Scientist: The target is a PsbP C-terminal domain-containing protein from Devosia sp. Root635: MENRAMTPARLTAVILFSVLATADGYAAPFQDPRSGIRVDVGDAYAIASEPVAGQPDASMIFINPRDTRHPFVPDSQTPMCVFTQWPDADFASMTQAEIDADAPNWPADIVADMAGTAALESAAPFEHQGLAGMEVVTRLTQSVTNEDYLVFFALATPAGRASLACAATDETLADALPVYRRVRDGITLPQ

The starting minibinder is: RRRFRFGRFVLIRLGIALLNSAVSKYLKRNDDDDDDVDDLEEFLEQFFNSPDFKSFVSSVTKSDEEREFFIEFVKDRADTILEPLRELEEEEEE

The two are predicted to dock like this:
Amino acid sequence: MENRAMTPARLTAVILFSVLATADGYAAPFQDPRSGIRVDVGDAYAIASEPVAGQPDASMIFINPRDTRHPFVPDSQTPMCVFTQWPDADFASMTQAEIDADAPNWPADIVADMAGTAALESAAPFEHQGLAGMEVVTRLTQSVTNEDYLVFFALATPAGRASLACAATDETLADALPVYRRVRDGITLPQ
Amino acid sequence: RRRFRFGRFVLIRLGIALLNSAVSKYLKRNDDDDDDVDDLEEFLEQFFNSPDFKSFVSSVTKSDEEREFFIEFVKDRADTILEPLRELEEEEEE
Repeated sequence: MENRAMTPARLTAVILFSVLATADGYAAPFQDPRSGIRVDVGDAYAIASEPVAGQPDASMIFINPRDTRHPFVPDSQTPMCVFTQWPDADFASMTQAEIDADAPNWPADIVADMAGTAALESAAPFEHQGLAGMEVVTRLTQSVTNEDYLVFFALATPAGRASLACAATDETLADALPVYRRVRDGITLPQ
Repeated sequence: RRRFRFGRFVLIRLGIALLNSAVSKYLKRNDDDDDDVDDLEEFLEQFFNSPDFKSFVSSVTKSDEEREFFIEFVKDRADTILEPLRELEEEEEE
């Protein structure tokens, strides 16, 4: 007979499972049947996939260290990284070369969309599966969350847009970036 | 130029972080073993009605459409967190 409410440790454990979006979690490698995205980031991570509320054609894939808290944001229950993709007819008439040529503009586009809530910290191009991408680090200028930075890895194809988004603090950004780049490298978009 | 629209990616990531920051604050405010799911749910309701939440939503959204998406997303994530906790609590009460 339970004589008391759920303990803080049990509450924390269930919240972590809920944030992973599945009761079982998936070990890498993982293939998301909705999006066709493959995630191969090693056995240190658990992978979960969900639809996006309010956007039925979009997908989210959560990527967390197995059985640990967020390694780079202390006391956080936030998923370490979330990969999001959805179809986007805006690019459907463009070639991949035209989309890739636009990528240098994406850091400014991200900052514009964050207007007043973040500043650009850095931007760096990368190549992934022959696609041009942008690593965009933004520093948040508000205090409601316990994250100092959002790190975006943005890609696009004629089929749609994709972004891996991860978080860090002032103290952890330098250590986090190499880890996040390895997570990015383990994601395969369908061709 | 066609602009790469990041508003939804940003909103998804911020919504997850915002909700989980609120839950983390709840867990850190009191090490009281008498906490239950109704206490967490009440805390989250107060958070959703708070000036901090409303100010944050206004600062990160640019249209009524974005605001509705963000609020729906965050509240849906809260329900996703609360539902398994209620099921576990009901099982333990038997």

Colleague: Every structure and binding effect we discuss is computed rather than measured.

Scientist: What does F73A do in the binder's fourth helix?

Colleague: It is predicted to weaken binding, so the start remains the running best. Phe73 lies against the target's Val52 and Met60, whereas alanine only grazes Ala53. That hydrophobic patch probably needs a larger side chain to cover it.

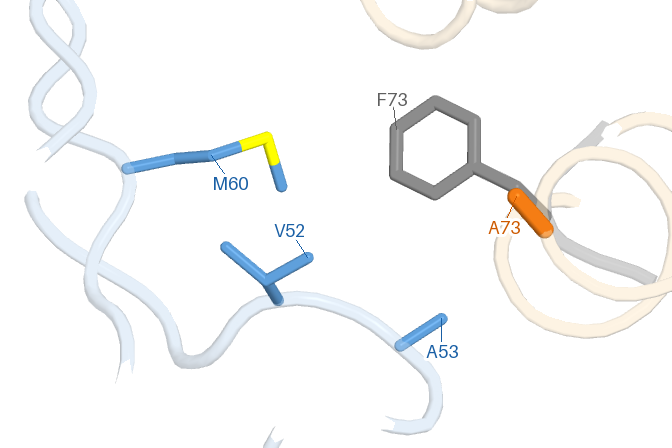
F73A beside target Val52, Ala53 and Met60, with the old side chain gray, the new one orange and target residues blue. Here and below, any dashes link polar atoms that lie close in one sampled model; the discussion ignores those that don't recur across predictions.

Scientist: And L40M, in the second helix?

Colleague: Computed binding holds steady, and leucine stays. Leu40 only brushes target Leu11 and Ile15, so little seems lost when methionine finds no lasting contact.

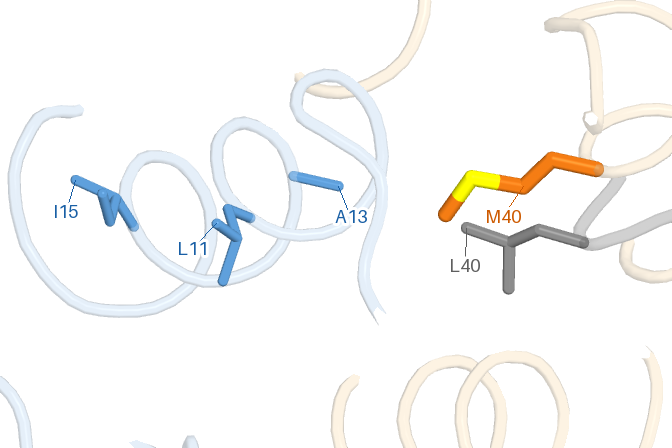
L40M near target Leu11, Ala13 and Ile15.

Scientist: What about F4L, in the opening loop?

Colleague: Computed binding goes up, making this the running best. Phe4 rests against target Phe91, Trp106, Ala156 and Arg161, while leucine has no stable partner. Nearby binder residues both gain and lose contacts, leaving the improvement unexplained.

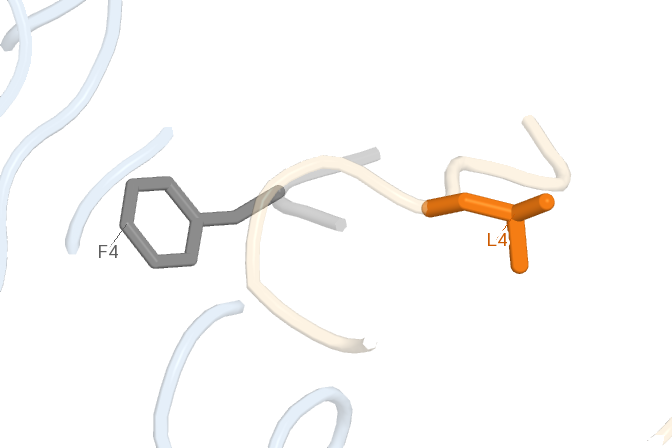
F4L, with the old binder laid onto the new pose.

Scientist: How does F6W fare in the first helix?

Colleague: It is predicted to strengthen binding and is kept. Both rings sit among target Trp106, Ile110, Ala154 and Arg161, and Trp6 adds a backbone hydrogen bond to target Asp113. The larger ring may fill this mostly hydrophobic pocket better.

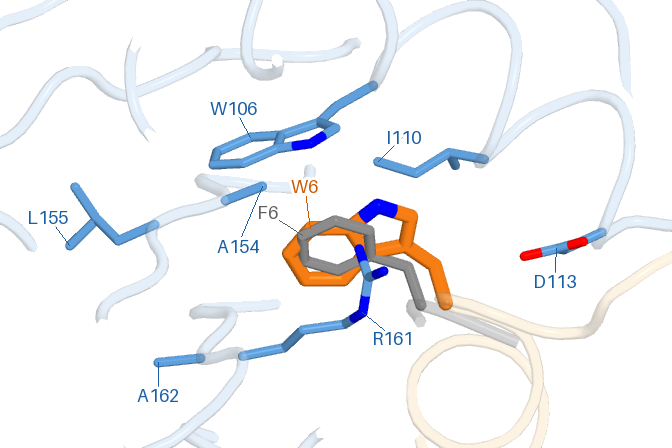
F6W among target Trp106, Ile110, Asp113, Ala154 and Arg161.

Scientist: What comes of K28N+E89W, in the first and fourth helices?

Colleague: Predicted binding is about the same, so neither is kept. Asn28 gives up lysine's salt bridge to target Asp75, while Trp89 settles against target Ala5 and Met6, where glutamate hardly reaches. The effects may cancel, or both may be small.

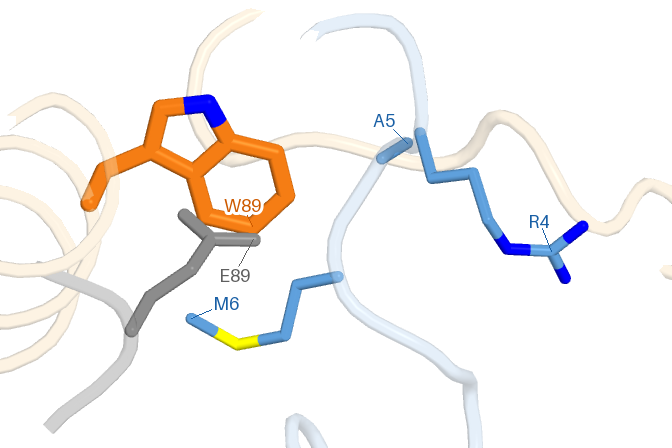
E89W beside target Arg4, Ala5 and Met6.

Scientist: And R2L+L14F, in the opening loop and first helix?

Colleague: The pair leaves computed binding level and is dropped. Leu2 only skims the target, and position 14 trades target Leu150 for Leu140, apparently an even exchange of hydrophobic partners.

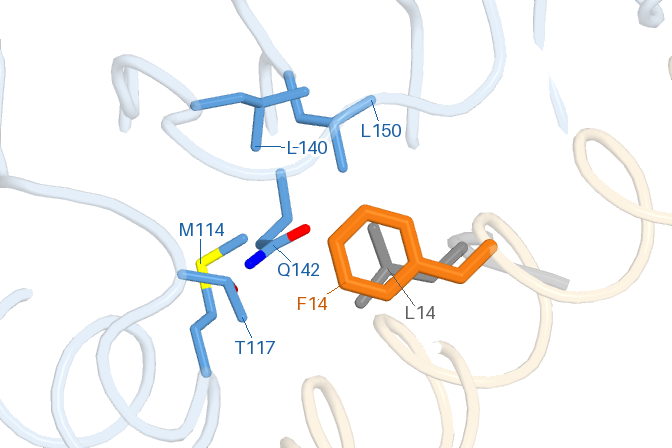
L14F near target Met114, Leu140 and Leu150.

Scientist: What happens with F56A, in the third helix?

Colleague: Computed binding hardly moves, and Phe56 stays. Alanine loses most of the ring's contact with target Gln142 and Val144. That patch may contribute little, or new contacts from binder Asn20 and Leu27 may compensate.

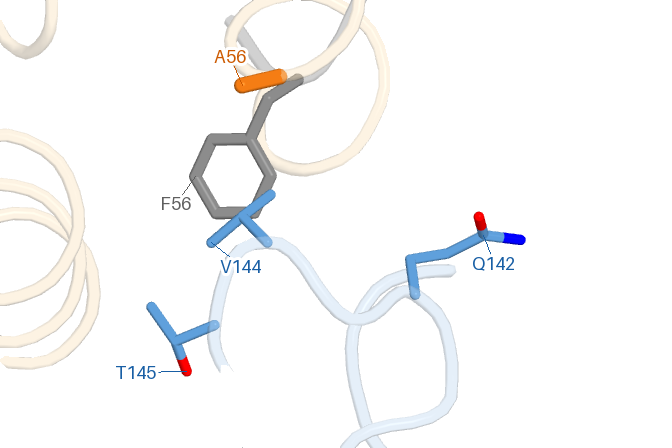
F56A beside target Gln142, Val144 and Thr145.

Scientist: How about T80Q, in the fourth helix?

Colleague: No real change in binding is predicted, so the running best stands. Like threonine, glutamine only grazes target Glu50, and it gets no firm hold on nearby Ala53.

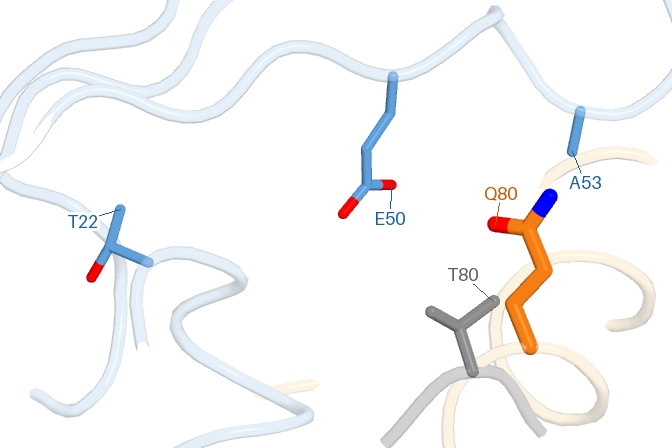
T80Q near target Thr22, Glu50 and Ala53.

Scientist: What does R1H+R13Y do?

Colleague: Computed binding rises, and both swaps carry forward. Position 1 has no stable contact either way. In the first helix, Tyr13 gives up arginine's salt bridge to target Glu147, keeps Leu150 and Ala165, and adds Thr78, Val82 and Ala167 as the binder shifts. A ring plausibly suits this largely nonpolar surface, though neither swap is tested alone.

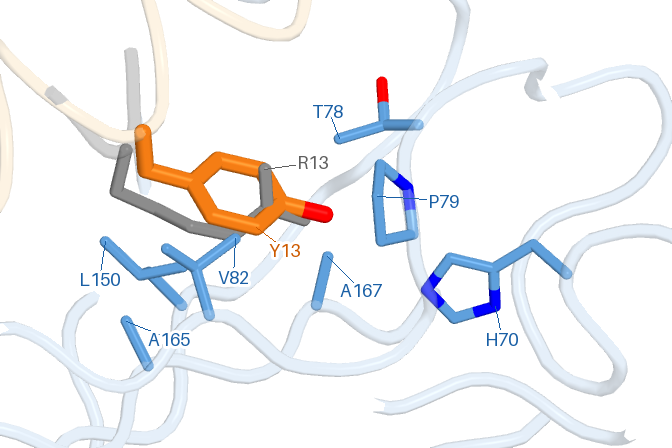
R13Y among target Thr78, Val82, Leu150, Ala165 and Ala167.

Scientist: And A17K, one turn along that helix?

Colleague: Predicted binding stays level, so the swap is set aside. Alanine touches target Thr78 and Val144, while lysine reaches out to hydrogen-bond with Ser76 and the backbone of Gln77. Those bonds may only repay the cost of displacing water.

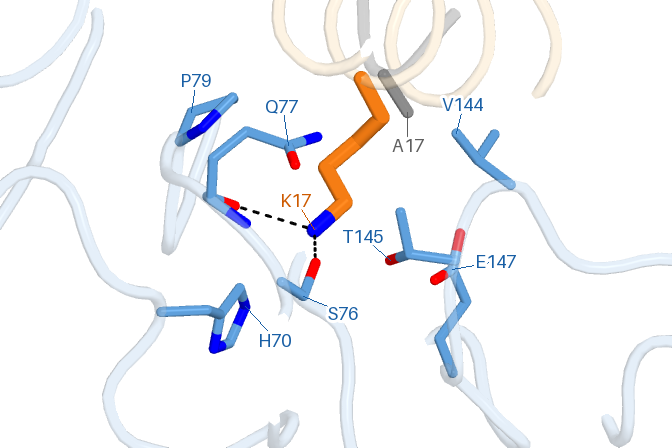
A17K near target Ser76, Gln77, Pro79 and Val144.

Scientist: What about W6E?

Colleague: It is predicted to weaken binding sharply, and Trp6 stays. Glutamate forms a salt bridge with target Arg161 and a hydrogen bond with Ser163, but loses Trp106, Phe152 and Ala154, and the binder shifts. Polar bonds apparently cannot replace a large ring in this pocket.

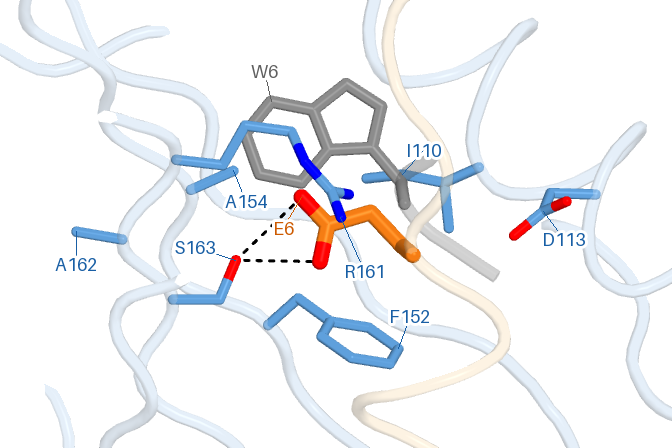
W6E among target Ile110, Phe152, Ala154, Arg161 and Ser163.

Scientist: How does the design with V10I+N20S+V23I fare, all in the first helix?

Colleague: Computed binding is essentially unchanged, and none is kept. Ile10 adds target Phe152 to valine's partners, Met114 and Leu150. The shorter Ser20 loses a hydrogen bond to the backbone of target Gln77, and Ile23 scarcely reaches target Leu16. Gain and loss may balance.

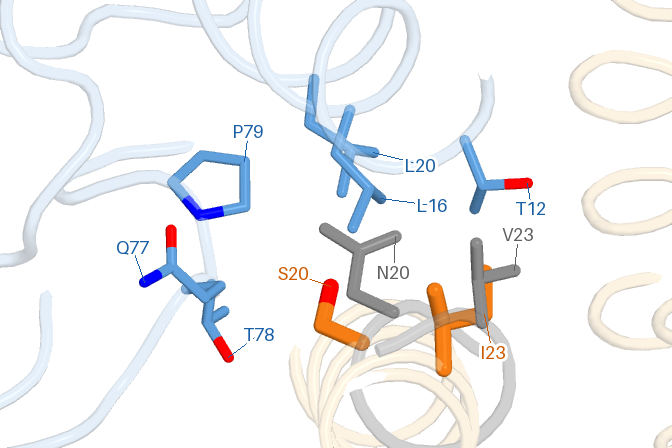
N20S+V23I near target Leu16, Leu20, Gln77, Thr78 and Pro79.

Scientist: And P84A+E91A, in the fourth helix?

Colleague: They make little difference to predicted binding and are left out. Neither position holds a contact with the target before or after, which probably explains it.

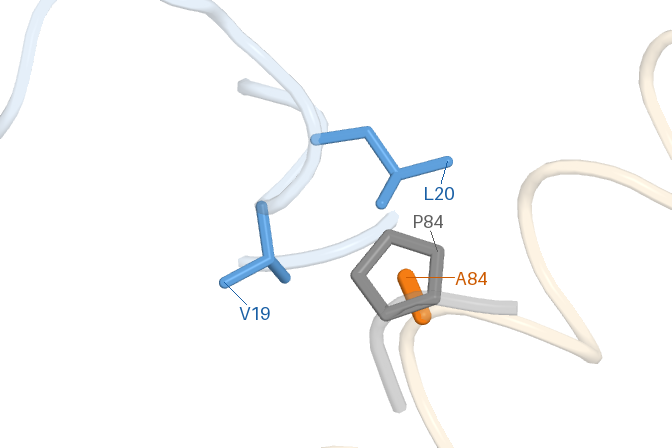
P84A with target Val19 and Leu20.

Scientist: What comes of G7L+A17K+T80Q?

Colleague: This design is predicted to strengthen binding and becomes the running best. In the first helix, Gly7 offers only a backbone hydrogen bond to target Asp113, whereas leucine lays a side chain against Asp113, Met114 and Thr117. Lys17 again bonds to target Ser76 and Gln77, and Gln80 now hydrogen-bonds to the backbone of target Pro51. Those two swaps each change little in earlier designs, which points to Leu7, but the combination may be what matters.

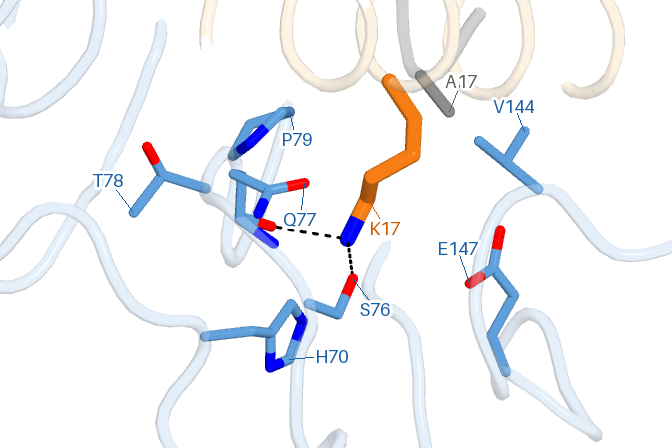
A17K beside target Ser76, Gln77, Thr78 and Val144.

Scientist: What does Q80R do from there?

Colleague: Computed binding stays about where it is, and Gln80 remains. Arginine replaces the hydrogen bond to target Pro51 with a salt bridge to Glu50, seemingly a polar contact of similar worth.

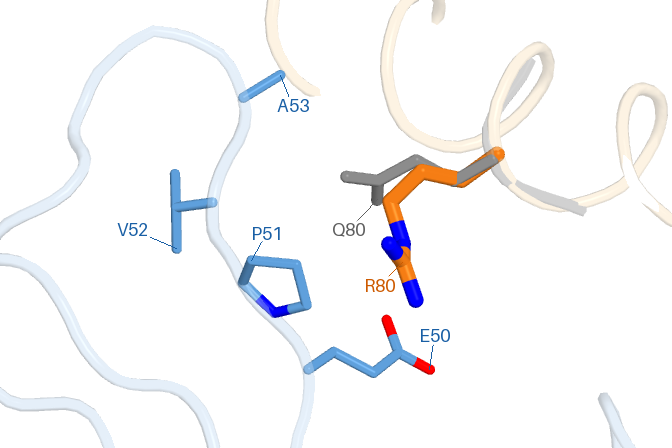
Q80R near target Glu50, Pro51, Val52 and Ala53.

Scientist: And R3G, in the opening loop?

Colleague: Binding is predicted to be much the same, so Arg3 stays. Glycine loses the backbone hydrogen bond to target Asp113, and binder Arg2 lets go of target Asp113 and Ala115. These loop contacts appear dispensable.

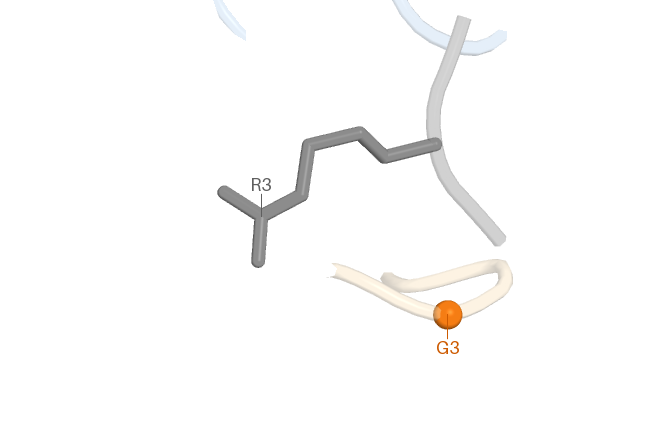
R3G, with the old binder laid onto the new pose.

Scientist: What about R5P+R8K+F9P, in the first helix?

Colleague: Computed binding goes down, and the swaps are discarded. Pro5 loses arginine's salt bridges to target Asp109 and Asp113, while Lys8 preserves the contact with target Trp86. Pro9 retains only target Phe152 from a broad patch that includes Thr84, Trp86 and Arg161. Prolines may also disrupt the helix, but no single swap can be blamed.

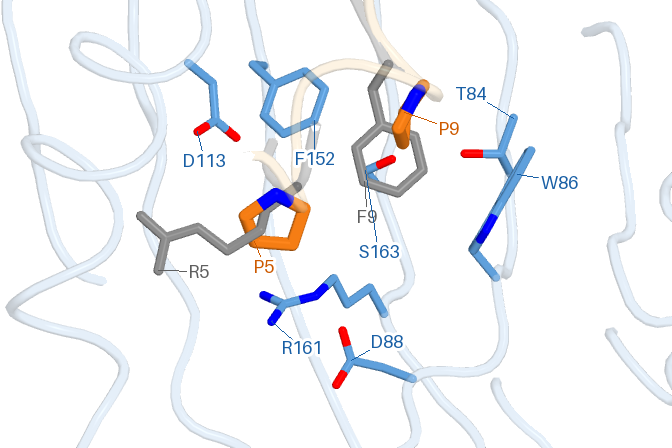
R5P+F9P near target Thr84, Trp86, Asp113, Phe152 and Arg161.

Scientist: Which design is best overall?

Colleague: The one carrying R1H+F4L+F6W+G7L+R13Y+A17K+T80Q, which is predicted to bind far better than the start: HRRLRWLRFVLIYLGIKLLNSAVSKYLKRNDDDDDDVDDLEEFLEQFFNSPDFKSFVSSVTKSDEEREFFIEFVKDRADQILEPLRELEEEEEE

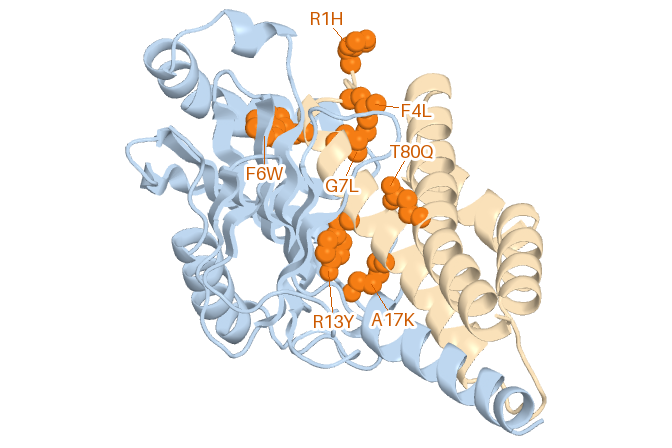
The final complex, with the target pale blue, the binder pale orange and side chains that differ from the start as orange spheres.

Scientist: So what does this target want from a binder?

Colleague: The predictions favor a first helix with large hydrophobic side chains facing the target. That means tryptophan at position 6, against target Trp106 and Ile110. On evidence from combined swaps, it also means leucine at 7 beside target Met114, phenylalanine at 9 over target Trp86, and tyrosine at 13 by target Val82 and Leu150. Binder Arg5 complements the target's acidic Asp109 and Asp113, and in the fourth helix Phe73 covers target Met60.

Position 4 favors leucine over phenylalanine, while binder positions 3, 40, 56, 84 and 91 tolerate the swaps tried. Polar swaps at 17 or 80 do little alone. The predictions argue against glutamate at 6, shrinking position 73 to alanine and, probably, prolines early in the first helix.